User: The target is a cupin domain-containing protein: MNKFNNNIFEIPKLEKNSELSYRYLKTDNCRVEIIYSNEATTAWTEEDAIEVAFLLKGTAVVEEKGFVKTVLSAGEGIKIDAKAQHRVVSTSSDAIWLVVYTD

The starting nanobody, numbered sequentially like the target, is: QVQLVESGGGLVQAGGSLRLSCAASGYTSSLYAMGWYRQAPGKERELVAGIELKDGIEYYADSVKGRFTISRDNAKNTVYLQMNSLKPEDTAVYYCAAAESPNSDWGYWGQGTQVTVSS

This is the structural model for those sequences.
Amino acid sequence: MNKFNNNIFEIPKLEKNSELSYRYLKTDNCRVEIIYSNEATTAWTEEDAIEVAFLLKGTAVVEEKGFVKTVLSAGEGIKIDAKAQHRVVSTSSDAIWLVVYTD
Amino acid sequence: QVQLVESGGGLVQAGGSLRLSCAASGYTSSLYAMGWYRQAPGKERELVAGIELKDGIEYYADSVKGRFTISRDNAKNTVYLQMNSLKPEDTAVYYCAAAESPNSDWGYWGQGTQVTVSS
């Protein structure tokens, strides 16, 4: 058992309109990340993997192409199917995400 | 005192790859993290990627995620930045940096290595 040396709720220094991704696990079929967002907007993106994202802190608005925007509060999450185009429309300054990517 | 020495910069065509190295020496047992910053002309220095030395947790700015990979030599305090799919906007001086705690500023800096990506 290996206890991590950091606390994920201690937000790192991060510029406005940006994100920083911490990769806690990578296997052939799975990634686990903590993502910090500071009032961020991202470009449209897609992944070959299924994505499950939980907002642990803050607020966010996300969008899947062809669908209405989804508002998230802390404790809420989404599942994004493989190859679905999505983006972050906005976040609060203190957004913390737990994200799992799996085949 | 910790000294950081970068190597591996150069001129490369867009779409190409480079690998940067940073060797840390001196009192390296106090280091919490090592990483890479870059500074383009007329711009502020920005974080590119880092690694927490105890746990091996890698972290990336969104602009390089999926293209750049940070890694380290387990036996030495040397970190690497593998830069793939390079774009002209990646042109900058790349600085190795090190920090002694998760909440401190990056207190140690290398002298930098130039990366130039031509179209």

Reply: Every structure and effect described here comes from computational prediction, not from measurement.

User: Is the Y32I/E58S variant predicted to bind less well than the starting design?

Reply: Yes, far less well. In the binder's CDR2, Glu58 makes a salt bridge and a backbone hydrogen bond with target Arg23, while Tyr32 in CDR1 only grazes target Asn5 and Asn6. The variant cannot be placed reliably on the target. Losing the salt bridge is a plausible cause, but the two changes are not separated. The starting design remains the parent.

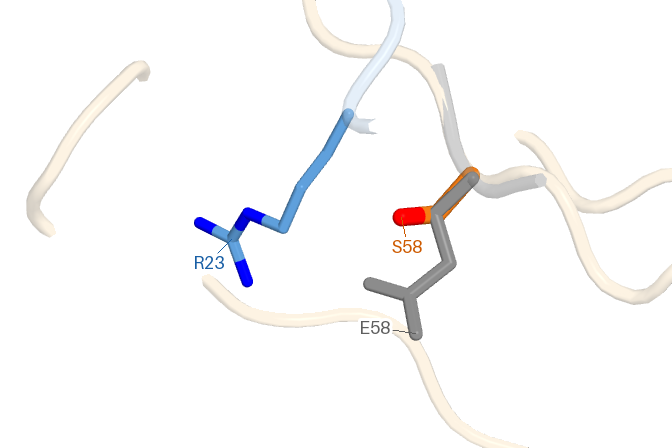
E58S is shown beside target Arg23, with the old side chain gray, the new one orange and the target blue. Each close-up shows one of several predicted models, with close polar atoms joined by dashes; only those that persist from model to model count as bonds in the text.

User: Does Y59M hurt predicted binding?

Reply: No, it is essentially unchanged. Tyr59 in CDR2 rests against target Leu20 and Tyr22. Methionine keeps only the Tyr22 contact, but its long, nonpolar chain seems an adequate substitute. The parent keeps tyrosine.

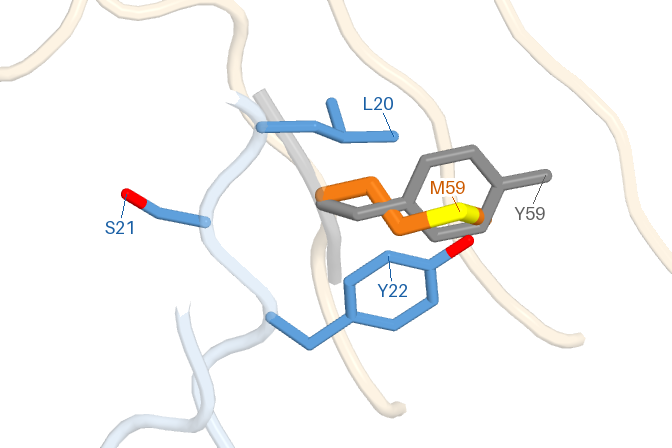
Y59M is shown with target Leu20, Ser21 and Tyr22.

User: Would the I57L variant bind better or worse than the parent?

Reply: Far worse, by prediction. Ile57 in CDR2 nestles among the target's aromatic Phe4, Tyr22 and Tyr24, and with leucine no dependable complex emerges. Since the two side chains are similarly hydrophobic and differ in branching, shape probably matters here.

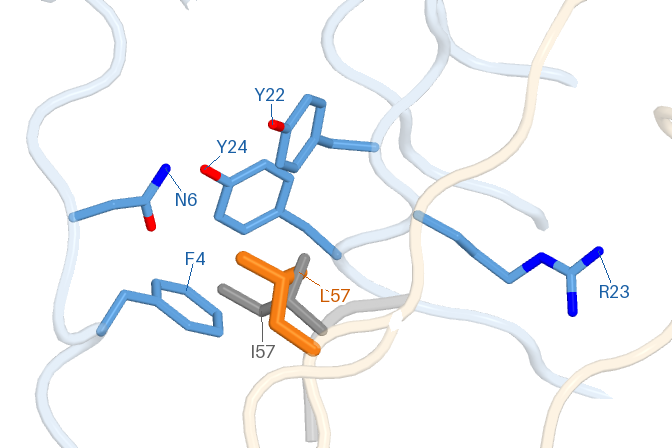
I57L is shown among target Phe4, Tyr22 and Tyr24.

User: Is the Y59L variant expected to bind less well than the parent?

Reply: Yes, less well. Like methionine, leucine keeps target Tyr22 and loses Leu20, so the contacts do not explain why it fares worse. Its branched shape may adapt less easily.

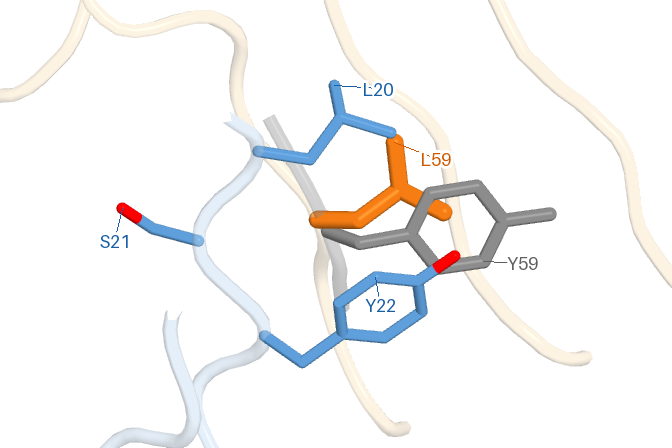
Y59L appears beside target Leu20, Ser21 and Tyr22.

User: Does D55S hurt binding?

Reply: Yes, predicted binding falls sharply. Asp55 in CDR2 lies against target Phe4 and hydrogen-bonds to the backbone of target Asn5. Serine loses that bond and hardly reaches Phe4, and binder Lys54 loses its packing against Asn5. The shorter, uncharged side chain may anchor this turn poorly.

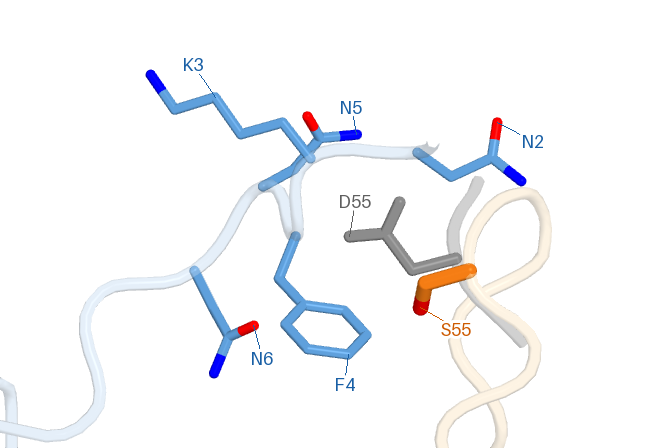
D55S is shown with target Phe4, Asn5 and their neighbors.

User: Would I57E/E58W/N103R bind better or worse than the parent?

Reply: Much worse in the prediction, which finds no reliable binding arrangement. The variant puts a charge where binder Ile57 meets the target's aromatic rings and removes the acid that pairs with target Arg23. Asn103 in CDR3 has only a glancing contact with target Glu10 to lose. Either CDR2 change could be responsible, though none of the three is isolated.

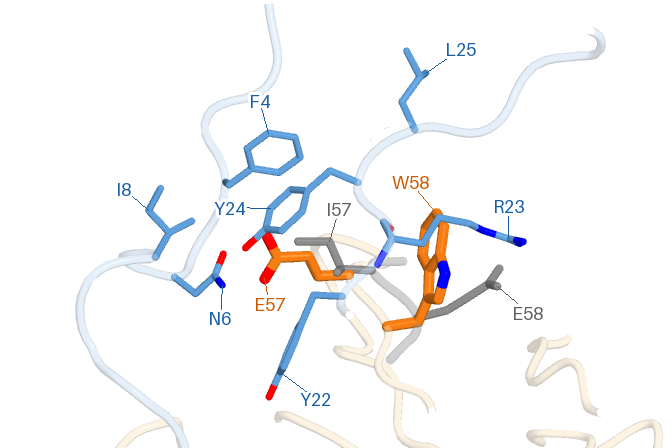
I57E and E58W, laid onto the parent's pose, are shown near target Phe4, Tyr22, Arg23 and Tyr24.

User: Does the Y59N variant bind less well than the parent?

Reply: Yes, it is predicted to. Asparagine still touches target Tyr22 but not Leu20, and binder Lys54 no longer rests on target Asn5. A small polar group probably suits this nonpolar patch less than tyrosine or methionine does.

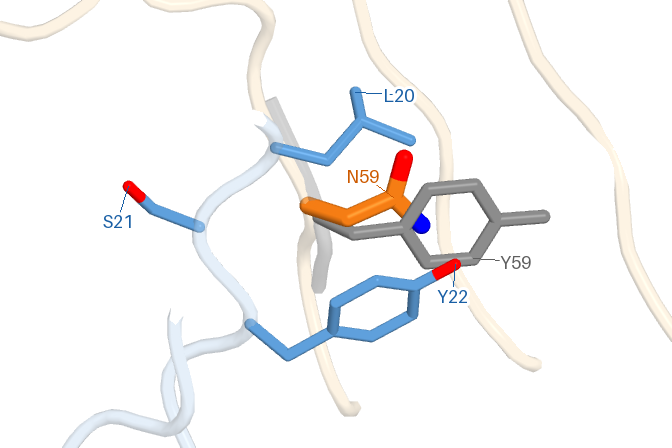
Y59N is drawn with target Leu20, Ser21 and Tyr22.

User: Does K54R hurt predicted binding?

Reply: No, it helps. Arginine at this CDR2 position keeps lysine's contact with target Asn5 and adds a hydrogen bond to the backbone of target Lys3. Its longer reach and extra hydrogen-bond donors may account for the gain. This variant becomes the parent.

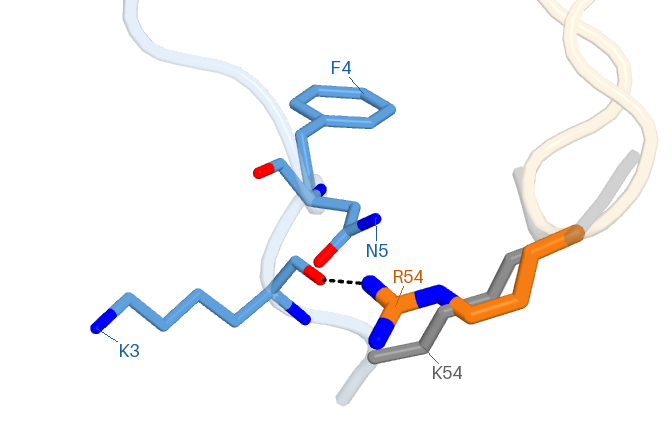
K54R is shown with target Lys3, Phe4 and Asn5.

User: Would R54Y bind better or worse than this parent?

Reply: Worse, as modelled. Tyrosine loses the bond to target Lys3 and only brushes Asn5, suggesting that a rigid ring fits poorly against this stretch of the target. Arginine stays.

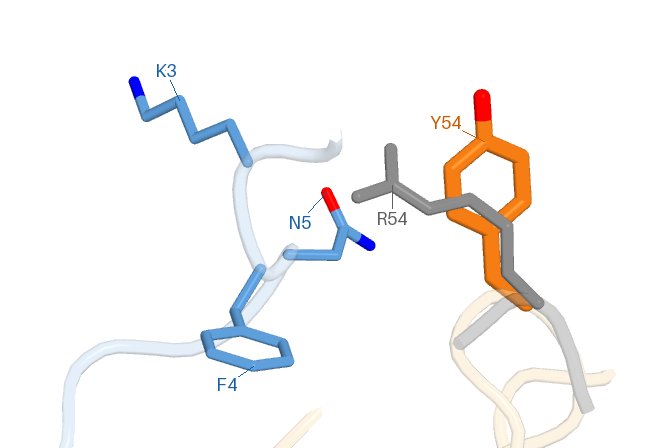
R54Y appears beside target Lys3, Phe4 and Asn5.

User: Is the Y32L variant predicted to bind less well than the parent?

Reply: No, about as well. Leucine gives up the faint CDR1 contacts with target Asn5 and Asn6. Binder Arg54 also loses its bond to target Lys3, and binder Asp55 its contact with target Phe4, so neither interaction appears essential. The change is not kept.

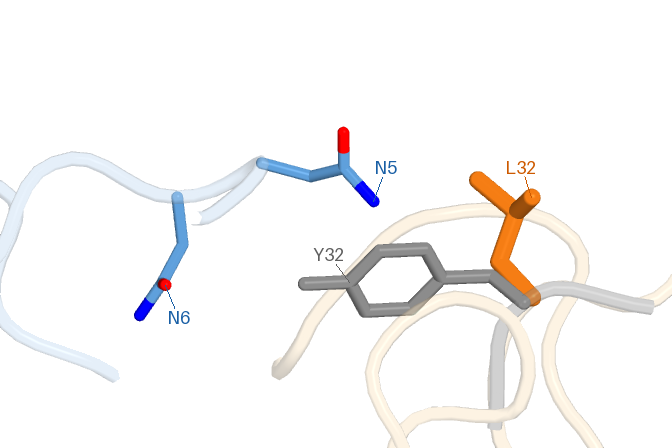
Y32L is shown near target Asn5 and Asn6.

User: Does A99R/P102R hurt binding?

Reply: No, it improves predicted binding and gives the new parent. Neither Ala99 nor Pro102 in CDR3 has a lasting contact with the target. Arg102 now lies against target Asn6 and hydrogen-bonds to target Tyr36 and the Glu10 backbone, while Arg99 just skims target Tyr22.

Elsewhere, binder Tyr32 and Glu52 gain hydrogen bonds to target Asn6, and binder Asn103 gains one to the backbone of target Lys13. Binder Asp55 and Tyr59 lose their packing against target Phe4 and Leu20, respectively. The long, polar Arg102 looks like the main contributor, but the two changes arrive together.

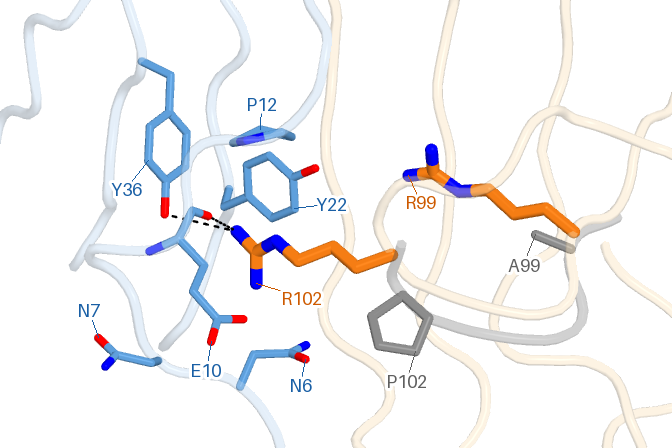
P102R and A99R are shown with target Asn6, Glu10, Tyr22 and Tyr36.

User: Would E58Q/N103W/D105K bind better or worse than the parent?

Reply: Far worse by prediction, with no trustworthy placement on the target. The variant removes the acids from two salt bridges, binder Glu58 to target Arg23 and CDR3 Asp105 to target Lys13, and lysine would face a like charge. Bulky tryptophan also replaces binder Asn103, which hydrogen-bonds to Lys13. Lost charge pairing is a likely cause, though each change's share is unknown.

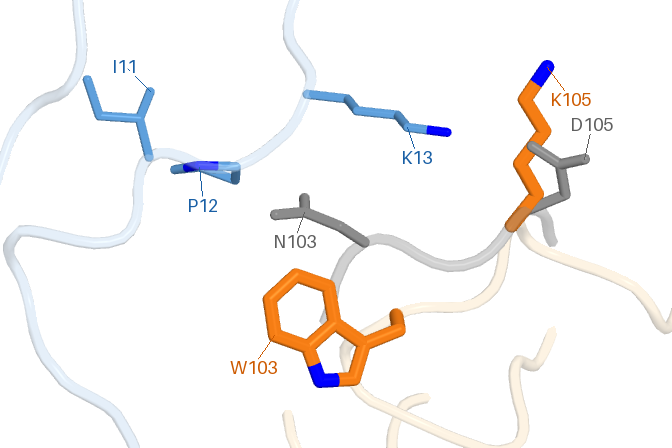
N103W and D105K, laid onto the parent's pose, are shown with target Ile11, Pro12 and Lys13.

User: Is the D105E variant expected to bind less well than the parent?

Reply: No, just as well. Glutamate preserves the salt bridge with target Lys13, and binder Arg102 adds a hydrogen bond to the backbone of target Asn7. Charge seems to matter more than length here. The parent keeps aspartate.

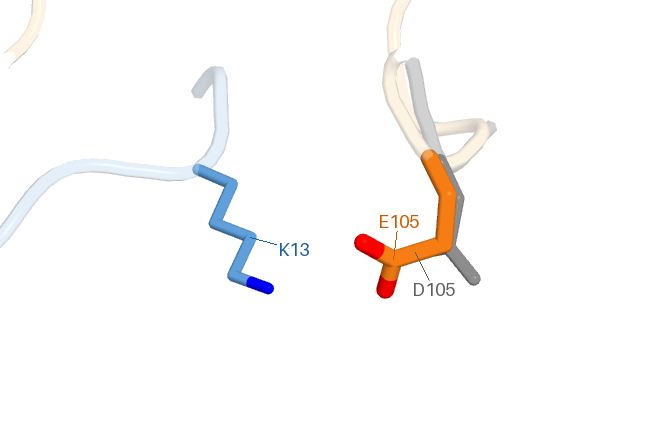
D105E is shown beside target Lys13.

User: Does A33S/R54S/N103T hurt predicted binding?

Reply: No, it stays about level. Position 33 in CDR1 makes no stable target contact with either side chain. Binder Ser54 keeps a hydrogen bond to target Asn5 but loses the packing there and the bond to Lys3. Binder Thr103 trades contacts with target Lys13 for packing against Glu10. Binder Arg102 shifts its packing from target Asn6 to Glu10, and binder Asp55 settles against target Asn5. Gains and losses may cancel, and the parent stands.

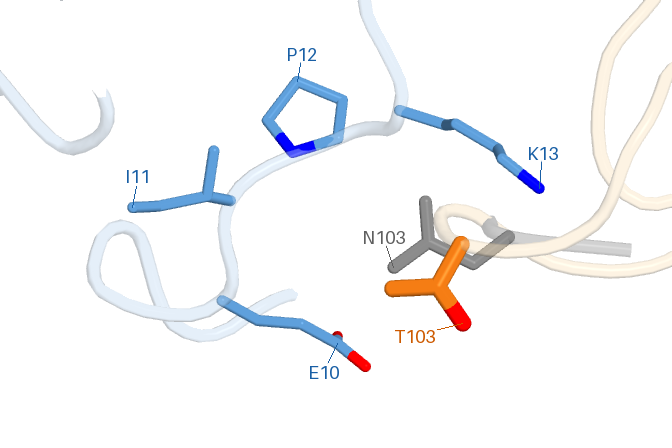
N103T is shown with target Glu10 through Lys13.

User: Would R54K/S101G bind better or worse than the parent?

Reply: Neither, as predicted binding is about the same. Binder Lys54 loses arginine's hydrogen bonds to target Lys3 and Asn5, keeping only a light touch on Asn5. Position 101 in CDR3 has no persistent target contact before or after. Arg54 may matter less now that CDR3 is engaged, unless glycine compensates. Neither change is kept.

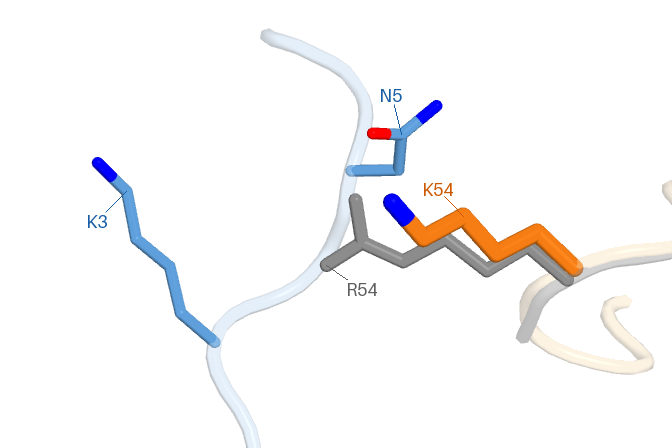
R54K is shown near target Lys3 and Asn5.

User: Does the A33D/R54K/N103T variant bind less well than the parent?

Reply: No, it is predicted to bind better and becomes the parent. Binder Lys54 rests on target Asn5 without arginine's hydrogen bonds, and binder Thr103 again leaves target Lys13 for Glu10. Binder Asp55 gains packing against target Asn5, and binder Arg102 against Glu10, this time without giving up Asn6. Framework Lys65 comes near the like-charged target Arg31.

Binder Asp33 is the only change absent from the previous two variants, yet like alanine it has no steady target contact. The contacts do not clearly explain the gain, which belongs to the combination.

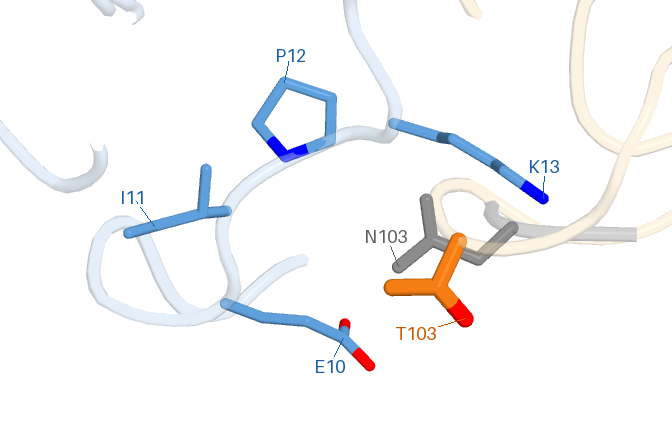
N103T is drawn with target Glu10, Ile11, Pro12 and Lys13.

User: Does E52H/R102Y/D105Y hurt predicted binding?

Reply: Yes, severely. His52 in CDR2 keeps glutamate's contact with target Tyr22 but loses its hydrogen bond to Asn6. Binder Tyr102 still meets target Glu10 and Pro12 and hydrogen-bonds to Glu10, but loses arginine's links to Asn6, Lys13 and Tyr36. Binder Tyr105 touches target Lys13 without a salt bridge. Although binder Tyr32 gains a bond to the backbone of target Asn5, the three rings together appear to replace the polar network poorly.

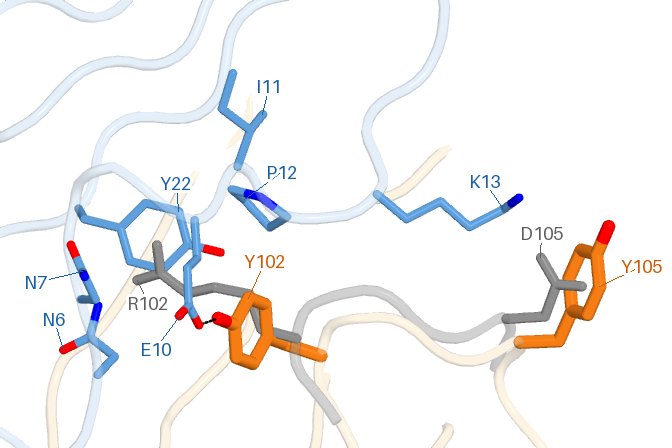
R102Y and D105Y are shown with target Asn6, Glu10, Pro12 and Lys13.

User: Which design is best overall?

Reply: The one carrying A33D/A99R/P102R/N103T, with position 54 back to lysine. It is predicted to bind far better than the start, with a confidently modelled interface: QVQLVESGGGLVQAGGSLRLSCAASGYTSSLYDMGWYRQAPGKERELVAGIELKDGIEYYADSVKGRFTISRDNAKNTVYLQMNSLKPEDTAVYYCAARESRTSDWGYWGQGTQVTVSS

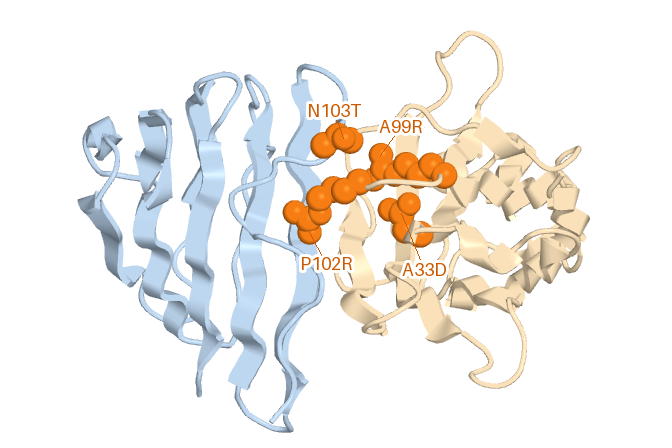
The final complex is shown with the target pale blue, the binder pale orange and side chains that differ from the start as orange spheres.

User: What does this target want from a binder?

Reply: The predictions favor a binder that pairs with the target's strand, through backbone hydrogen bonds from binder Glu58 and Tyr60 to target Arg23 and Ser21. They favor isoleucine at 57 against target Phe4, Tyr22 and Tyr24, tyrosine or methionine at 59 against target Tyr22, and aspartate at 55 for the backbone of target Asn5. An acid at 58 facing Arg23 probably helps, and lysine or arginine suits 54. In the framework, Leu47 covers target Leu20 and Lys65 pairs with target Glu33, though neither is varied.

They also favor a polar grip on the target's loop from Asn6 to Lys13, through binder Glu52, Arg102 and either acid at 105. Binder Asp33, Arg99 and Thr103, like Arg102, are supported only as parts of combinations.

They disfavor leucine at 57, serine at 55, leucine or asparagine at 59 and tyrosine at 54, along with combinations that remove the acids facing target Arg23 and Lys13.